Biochemist: The target is an S1 RNA binding domain-containing protein from Actinomycetes, with this sequence: MDEYAWPAGPEVPEPEAVRRSWAETVVALPVGSHVGGEVIGRQRFGVFIRVEGISNAVALAEITAMPRGMELPPLGAHVEGTVIDHAHHNHQVKIRLPV

The starting nanobody, numbered sequentially along its chain, is: EVQLVESGGRLVRTGGSLRLSCAASGSISNIDYMGWFRQAPGKEREVVALIRIYEGATWHADFVKGRFTISRDNAKNTVYLQMNSLKPEDTAVYYCAAIDFLRRRAYWGQGTQVTVSS

Predicted complex (target, then binder):
Amino acid sequence: MDEYAWPAGPEVPEPEAVRRSWAETVVALPVGSHVGGEVIGRQRFGVFIRVEGISNAVALAEITAMPRGMELPPLGAHVEGTVIDHAHHNHQVKIRLPV
Amino acid sequence: EVQLVESGGRLVRTGGSLRLSCAASGSISNIDYMGWFRQAPGKEREVVALIRIYEGATWHADFVKGRFTISRDNAKNTVYLQMNSLKPEDTAVYYCAAIDFLRRRAYWGQGTQVTVSS
Repeated sequence: MDEYAWPAGPEVPEPEAVRRSWAETVVALPVGSHVGGEVIGRQRFGVFIRVEGISNAVALAEITAMPRGMELPPLGAHVEGTVIDHAHHNHQVKIRLPV
Repeated sequence: EVQLVESGGRLVRTGGSLRLSCAASGSISNIDYMGWFRQAPGKEREVVALIRIYEGATWHADFVKGRFTISRDNAKNTVYLQMNSLKPEDTAVYYCAAIDFLRRRAYWGQGTQVTVSS
């Protein structure tokens, strides 16, 4: 499904829970590590991913880190990627999706 | 609670240049990106350029191929889009946007029309 939506619903970690767990998330998901998860949000600038195995982490795959011409994965899709950055000011794990 | 005001859109000839401005006010401390999107008649809104407010890094869509440059002033409340070598396909309404990842919100300006004539 190609619709655009912000992450919402009971399975999406609340922003406050993400913030409180940030130190643990950074330790668990170092830059360069492999991650998998489900697309839980889709916007024109990228997709939000619920990270498998980590209940309070949401990753962002931005169009800035996607291959040229790649379409954004649809809501509900399983994706795999690599951690490329930690945005400490808003507690977001940034990932790159493969070609 | 973020307000964005665009300016600078007008009619220009092919090959011309134009500078768009977007002034941001309100609760801007939590904004992760600012950027420019555009929407031509009958098409979906698309990302033109982004700037990461915290890191300062910029990104530009392939279809602008170095013709457009996003920038921010030292006060960090205004972003610009310098548009050079304009083509008729650049004709669109250009929107400034501010993105708050933590609050999962996007703020939009009202848009400014850019029209490129042959």

Structural biologist: Every structure and effect here is a computed prediction, with no binding measurements behind it.

Biochemist: What does R104->Y do to the predicted strength of the complex?

Structural biologist: It greatly strengthens the modelled complex. In CDR3, the arginine lies against target W6, P7 and P15 and hydrogen-bonds to the backbone of P13. Tyrosine keeps W6 and P7 and trades the others for V12 and F48, while binder F101 also gains contact with target F48 and E62. An aromatic ring probably suits this nonpolar patch better than a charged group. This design becomes the parent sequence, on which further mutations are made.

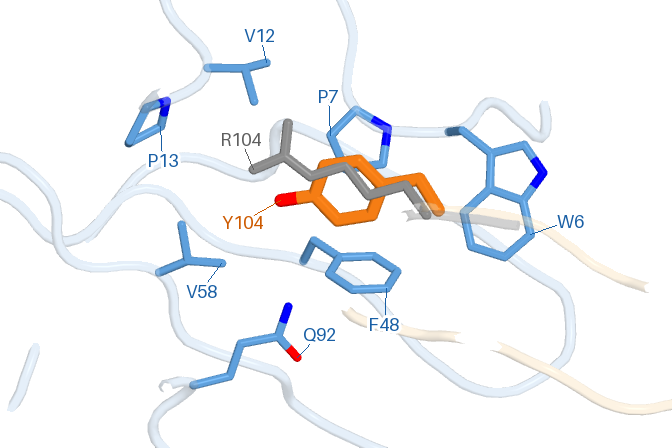
R104->Y, with the old side chain in gray, the new one in orange, and target residues including W6, P7, V12 and F48 in blue. The close-ups each come from a single predicted structure, whose polar contacts are dashed; some don't hold up in repeat predictions, and the text doesn't count them.

Biochemist: After Y33->H/Y54->R/F101->R, does predicted binding go down?

Structural biologist: Yes, it is predicted to fall sharply. In CDR1, H33 loses the tyrosine's hydrogen bonds to target E62 and T64. In CDR2, R54 hydrogen-bonds to target H89, but binder D32 stops doing so. In CDR3, R101 forms a salt bridge with target E62, yet puts a charge against the hydrophobic F45, F48 and L60. That may be costly, though the mutations' effects cannot be separated.

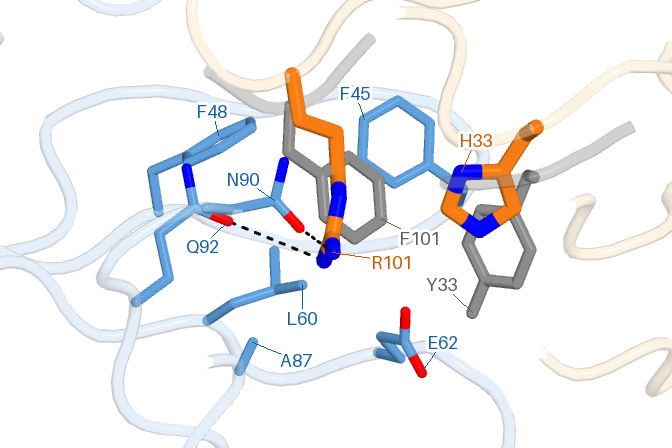
F101->R and Y33->H beside target F45, F48, L60, E62 and N90.

Biochemist: Would F101->Y alone likely compromise the binder's hold?

Structural biologist: Yes, the predicted hold is much weaker. Tyrosine still meets target F45, F48 and L60 and adds a hydrogen bond to E62, but the backbone hydrogen bond with target Q92 disappears. Accommodating the hydroxyl may shift the residue out of a snug fit.

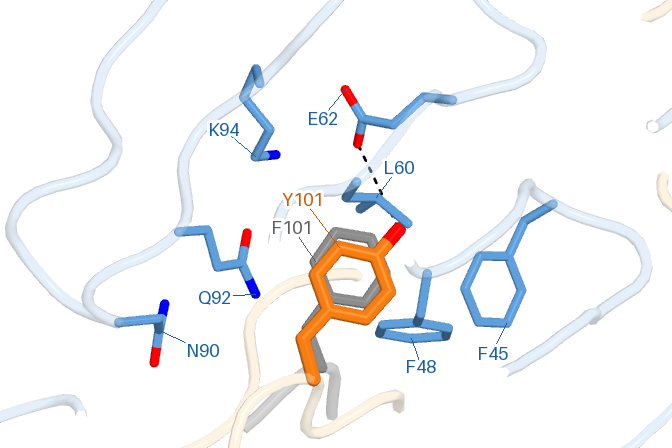
F101->Y among target F45, F48, L60, E62 and Q92.

Biochemist: What is the expected affinity change for R105->K?

Structural biologist: None to speak of is expected. Both side chains are positive, and either one only grazes target W6 from this CDR3 position. The parent sequence keeps R105.

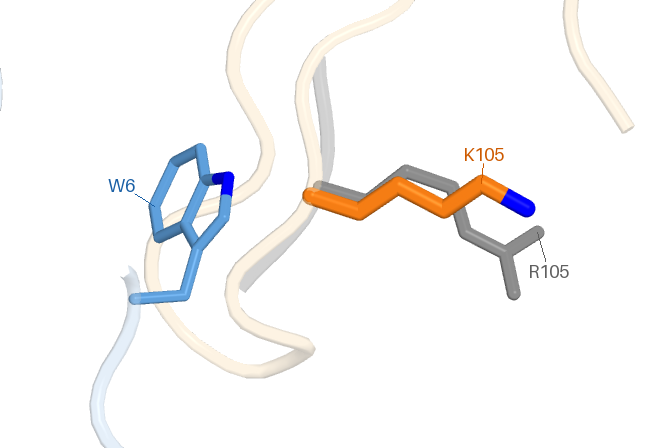
R105->K near target W6.

Biochemist: How does L102->G/A106->D affect the computed affinity?

Structural biologist: Computed affinity increases, and both CDR3 mutations enter the parent sequence. L102 only brushes target P15, N90 and Q92, so glycine gives up little. D106 rests more fully against target W6 than alanine does, and binder I99 now reaches W6 too. Binder E55 also no longer sits near the like-charged target D85. The loop may settle better, but neither mutation can take the credit alone.

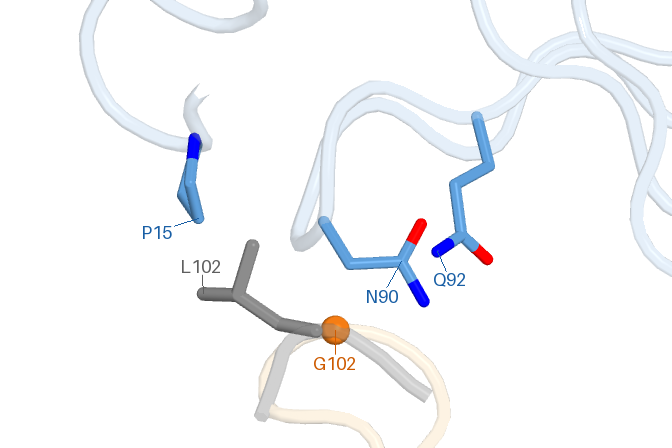
L102->G with target P15, N90 and Q92.

Biochemist: With R105->K on this new parent sequence, is the binder predicted to attach better?

Structural biologist: No, it is modelled to attach about as before. Lysine again makes the same marginal contact with target W6 as arginine, and the mutation is not kept.

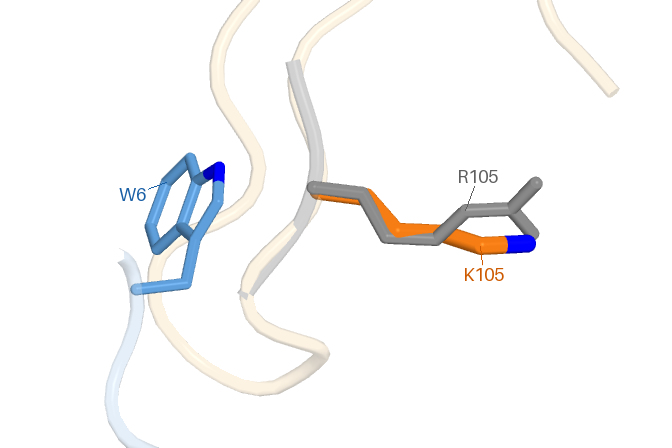
R105->K alongside target W6.

Biochemist: What does D100->N/F101->Y/R105->P do to the modelled strength of the complex?

Structural biologist: It greatly weakens the predicted complex. In the parent sequence, D100 and R105 merely skim target W6, while F101 sits against target F45, L60 and E62. The variant cannot be placed reliably, so its contacts offer no explanation. F101->Y is already unfavorable alone, and proline might also distort CDR3.

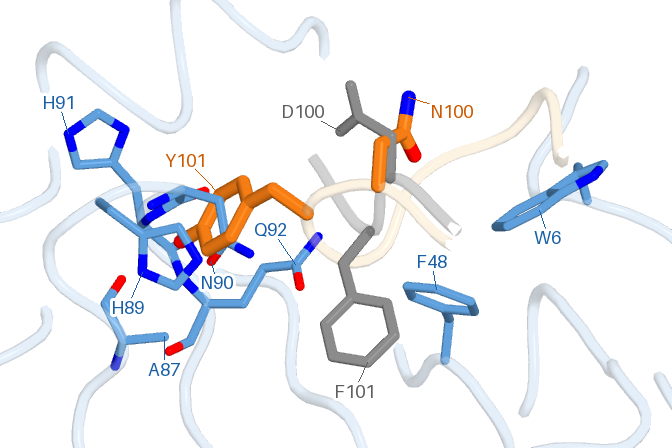
F101->Y and D100->N, laid onto the parent sequence's pose, with target W6, F48, N90 and Q92.

Biochemist: Does predicted binding go down after R52->F?

Structural biologist: Yes, the prediction shows a steep drop. R52 in CDR2 forms a salt bridge with target E62, despite lying near the positive K94. Phenylalanine touches target E62 and T64 but cannot pair with the charge, and binder F101 loses its E62 contact. I infer that this glutamate needs a positive partner.

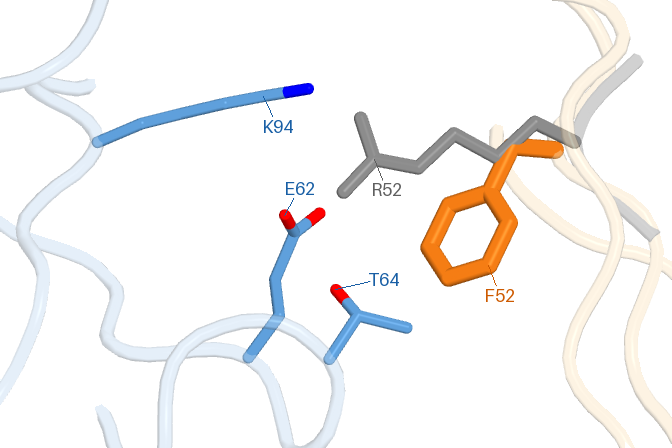
R52->F next to target E62, T64 and K94.

Biochemist: Would F101->Q/R105->F likely compromise the hold?

Structural biologist: Yes, the hold is predicted to loosen. Q101 retains target F45, L60 and the backbone bond with Q92, and hydrogen-bonds to E62. F105, like the arginine, hardly meets target W6. Elsewhere, binder Y33 loses target F45 and binder I99 loses target W6. Glutamine probably covers the hydrophobic surface less well than a ring, although its effect is not isolated.

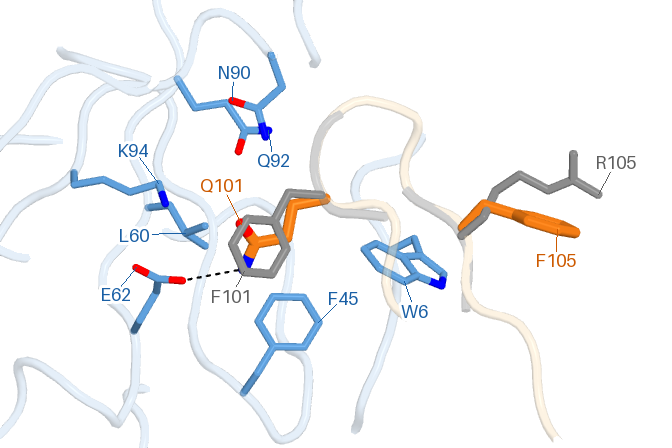
F101->Q and R105->F with target W6, F45, L60, E62 and Q92.

Biochemist: What affinity change is expected for R52->E/W59->Q?

Structural biologist: A large decrease is expected. E52 replaces the salt bridge with a negative charge beside target E62, presumably turning attraction into repulsion. Also in CDR2, W59 covers target I63 and T64, whereas glutamine reaches only T64. Two framework links go as well: binder R45's backbone hydrogen bond to target R44, and binder D62's salt bridge with target R68.

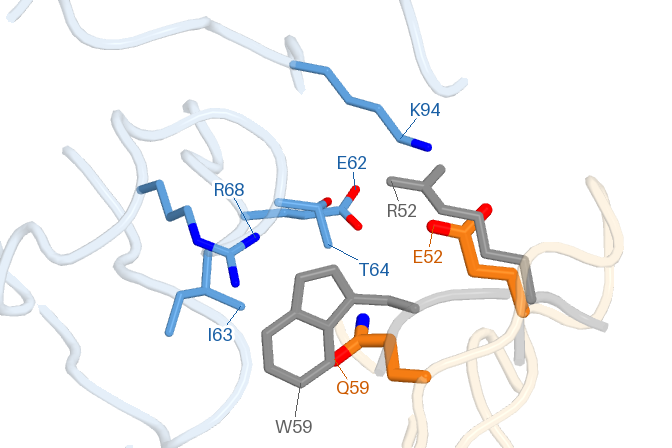
W59->Q and R52->E near target E62, I63, T64 and R68.

Biochemist: Evaluate the effect of Y33->K/M34->L/D100->Y on predicted affinity.

Structural biologist: Predicted affinity decreases greatly. In the parent sequence, Y33 leans on target F45 and hydrogen-bonds to E62, its CDR1 neighbor M34 has no lasting target contact, and D100 just brushes target W6. The variant's placement is too uncertain to say what replaces these contacts or which mutation is responsible.

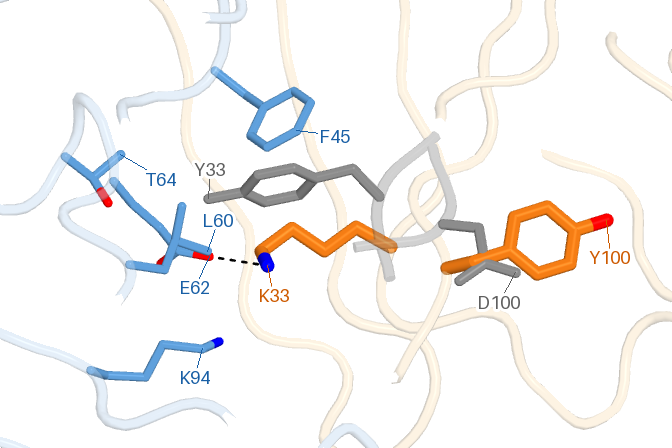
Y33->K and D100->Y with target F45, L60, E62 and T64.

Biochemist: After R52->N/D100->K, is the binder expected to attach better?

Structural biologist: No, it is predicted to attach far less well. N52 offers target E62 a hydrogen bond in place of the salt bridge, while K100 stays at the fringe of target W6. Target F45 loses binder Y33 and gains binder L50. The result fits E62 needing a positive partner, though the charge reversal at binder position 100 may contribute.

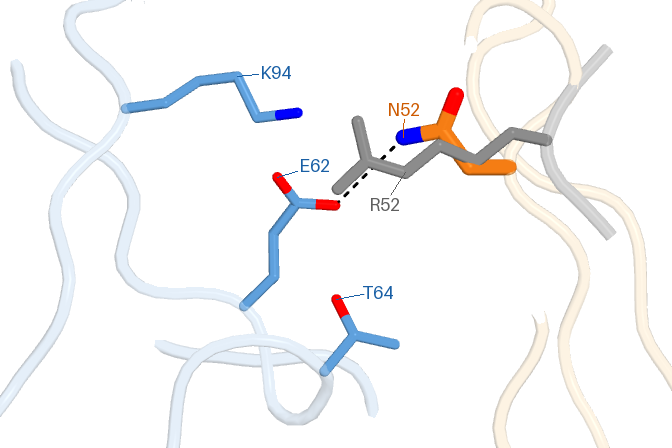
R52->N beside target E62, T64 and K94.

Biochemist: What does Y33->R/R52->S/A57->S do to the predicted strength of the complex?

Structural biologist: It strengthens the modelled complex, and all three mutations join the parent sequence. R33 gives up the tyrosine's contact with target F45 and takes over the salt bridge with E62, again near K94. Neither S52 nor S57 in CDR2 engages the target steadily. The positive partner can apparently come from either position. Position 33 may offer better geometry, but the contacts alone do not explain the gain.

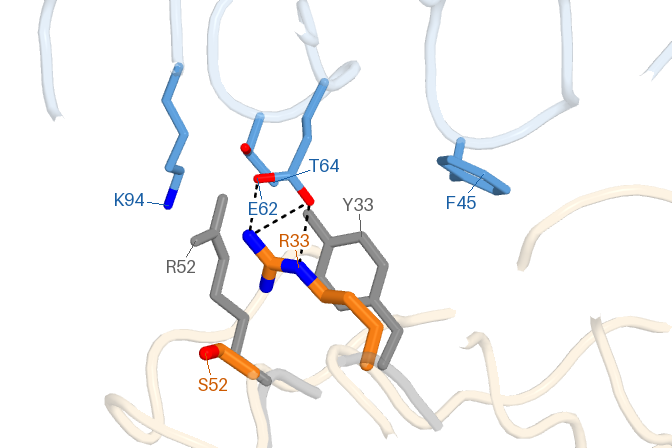
Y33->R and R52->S with target F45, E62, T64 and K94.

Biochemist: Does computed binding go down after R103->S/Y104->F?

Structural biologist: No, computed binding stays about level. CDR3 position 103 has no consistent target contact with either residue, and F104 meets target W6, P7 and F48 just as tyrosine does. That suggests the ring matters more than the hydroxyl. The parent sequence is unchanged.

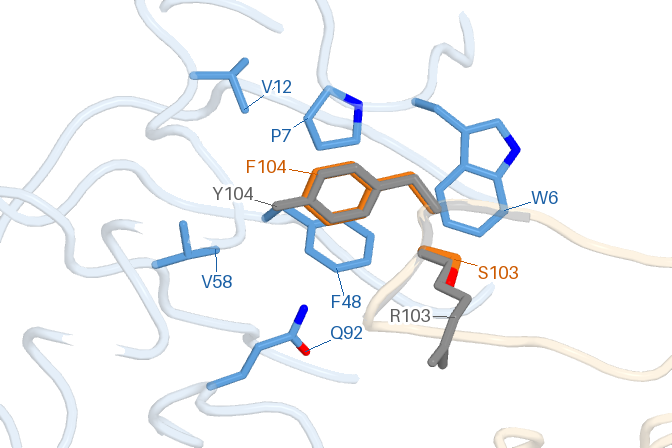
Y104->F and R103->S near target W6, P7, V12 and F48.

Biochemist: Would R33->Y/Y104->R likely compromise the hold?

Structural biologist: Yes, severely, according to the prediction. Y33 hydrogen-bonds to target E62 and T64, but with serine at binder position 52, no salt bridge to E62 remains. R104 exchanges target F48 for P15 and the P13 backbone, and binder F101 loses its backbone bond with target Q92. Both reversions plausibly contribute.

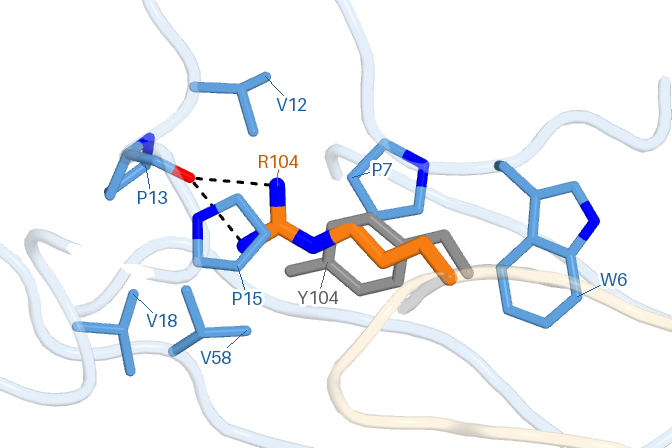
Y104->R among target W6, P7, P13 and P15.

Biochemist: What is the expected affinity change for L50->P?

Structural biologist: A large predicted decrease. L50 in CDR2 nestles against target I63, and proline loses that contact. Proline also lacks a backbone amide hydrogen and restricts the chain, so it may disturb the local fold.

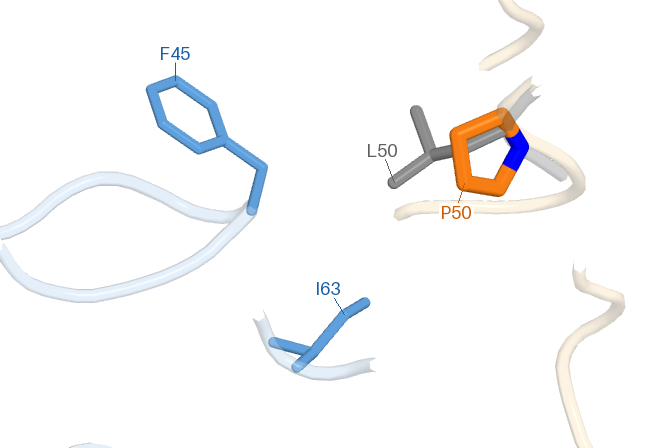
L50->P with target F45 and I63.

Biochemist: Which design is best overall?

Structural biologist: The one carrying Y33->R/R52->S/A57->S/L102->G/R104->Y/A106->D. It is predicted to bind far better than the starting nanobody, with a confidently modelled interface. Its sequence is: EVQLVESGGRLVRTGGSLRLSCAASGSISNIDRMGWFRQAPGKEREVVALISIYEGSTWHADFVKGRFTISRDNAKNTVYLQMNSLKPEDTAVYYCAAIDFGRYRDYWGQGTQVTVSS

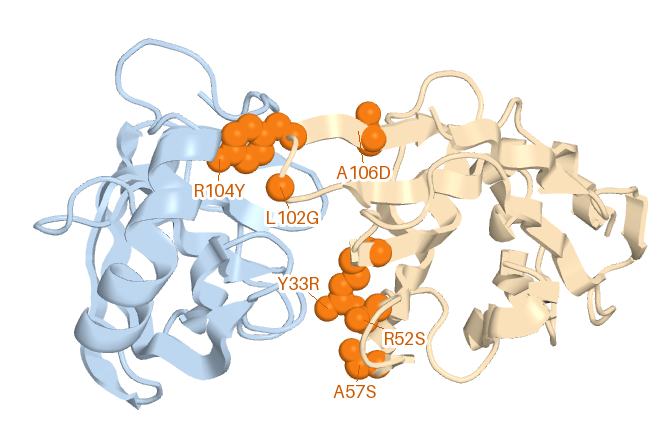
The whole final complex, with the target in pale blue, the binder in pale orange, and side chains that differ from the start as orange spheres.

Biochemist: So what does this target want from a binder?

Structural biologist: The predictions favor two aromatic rings in CDR3: phenylalanine at 101 against target F45 and L60, with its backbone bonded to Q92, and tyrosine or phenylalanine at 104 against target W6, P7 and F48. They also favor an arginine paired with target E62, from binder position 52 or, in the best design, from 33 alongside S52 and S57. Binder G102 and D106 are favored as a pair, with D106 against target W6.

Around that core, the best design keeps binder L50 on target I63, binder W59 on target I63 and T64, binder Y54 on target H89, binder D32 bonded to target N90, and framework contacts with target R44 and R68. Binder positions 103 and 105 look more forgiving, accepting serine and lysine respectively.

The predictions argue against leaving target E62 without a positive partner or facing it with another acid. In the binder, they also disfavor arginine at 104, proline at 50, and polar or charged groups at 101, even when these make a new bond to the target.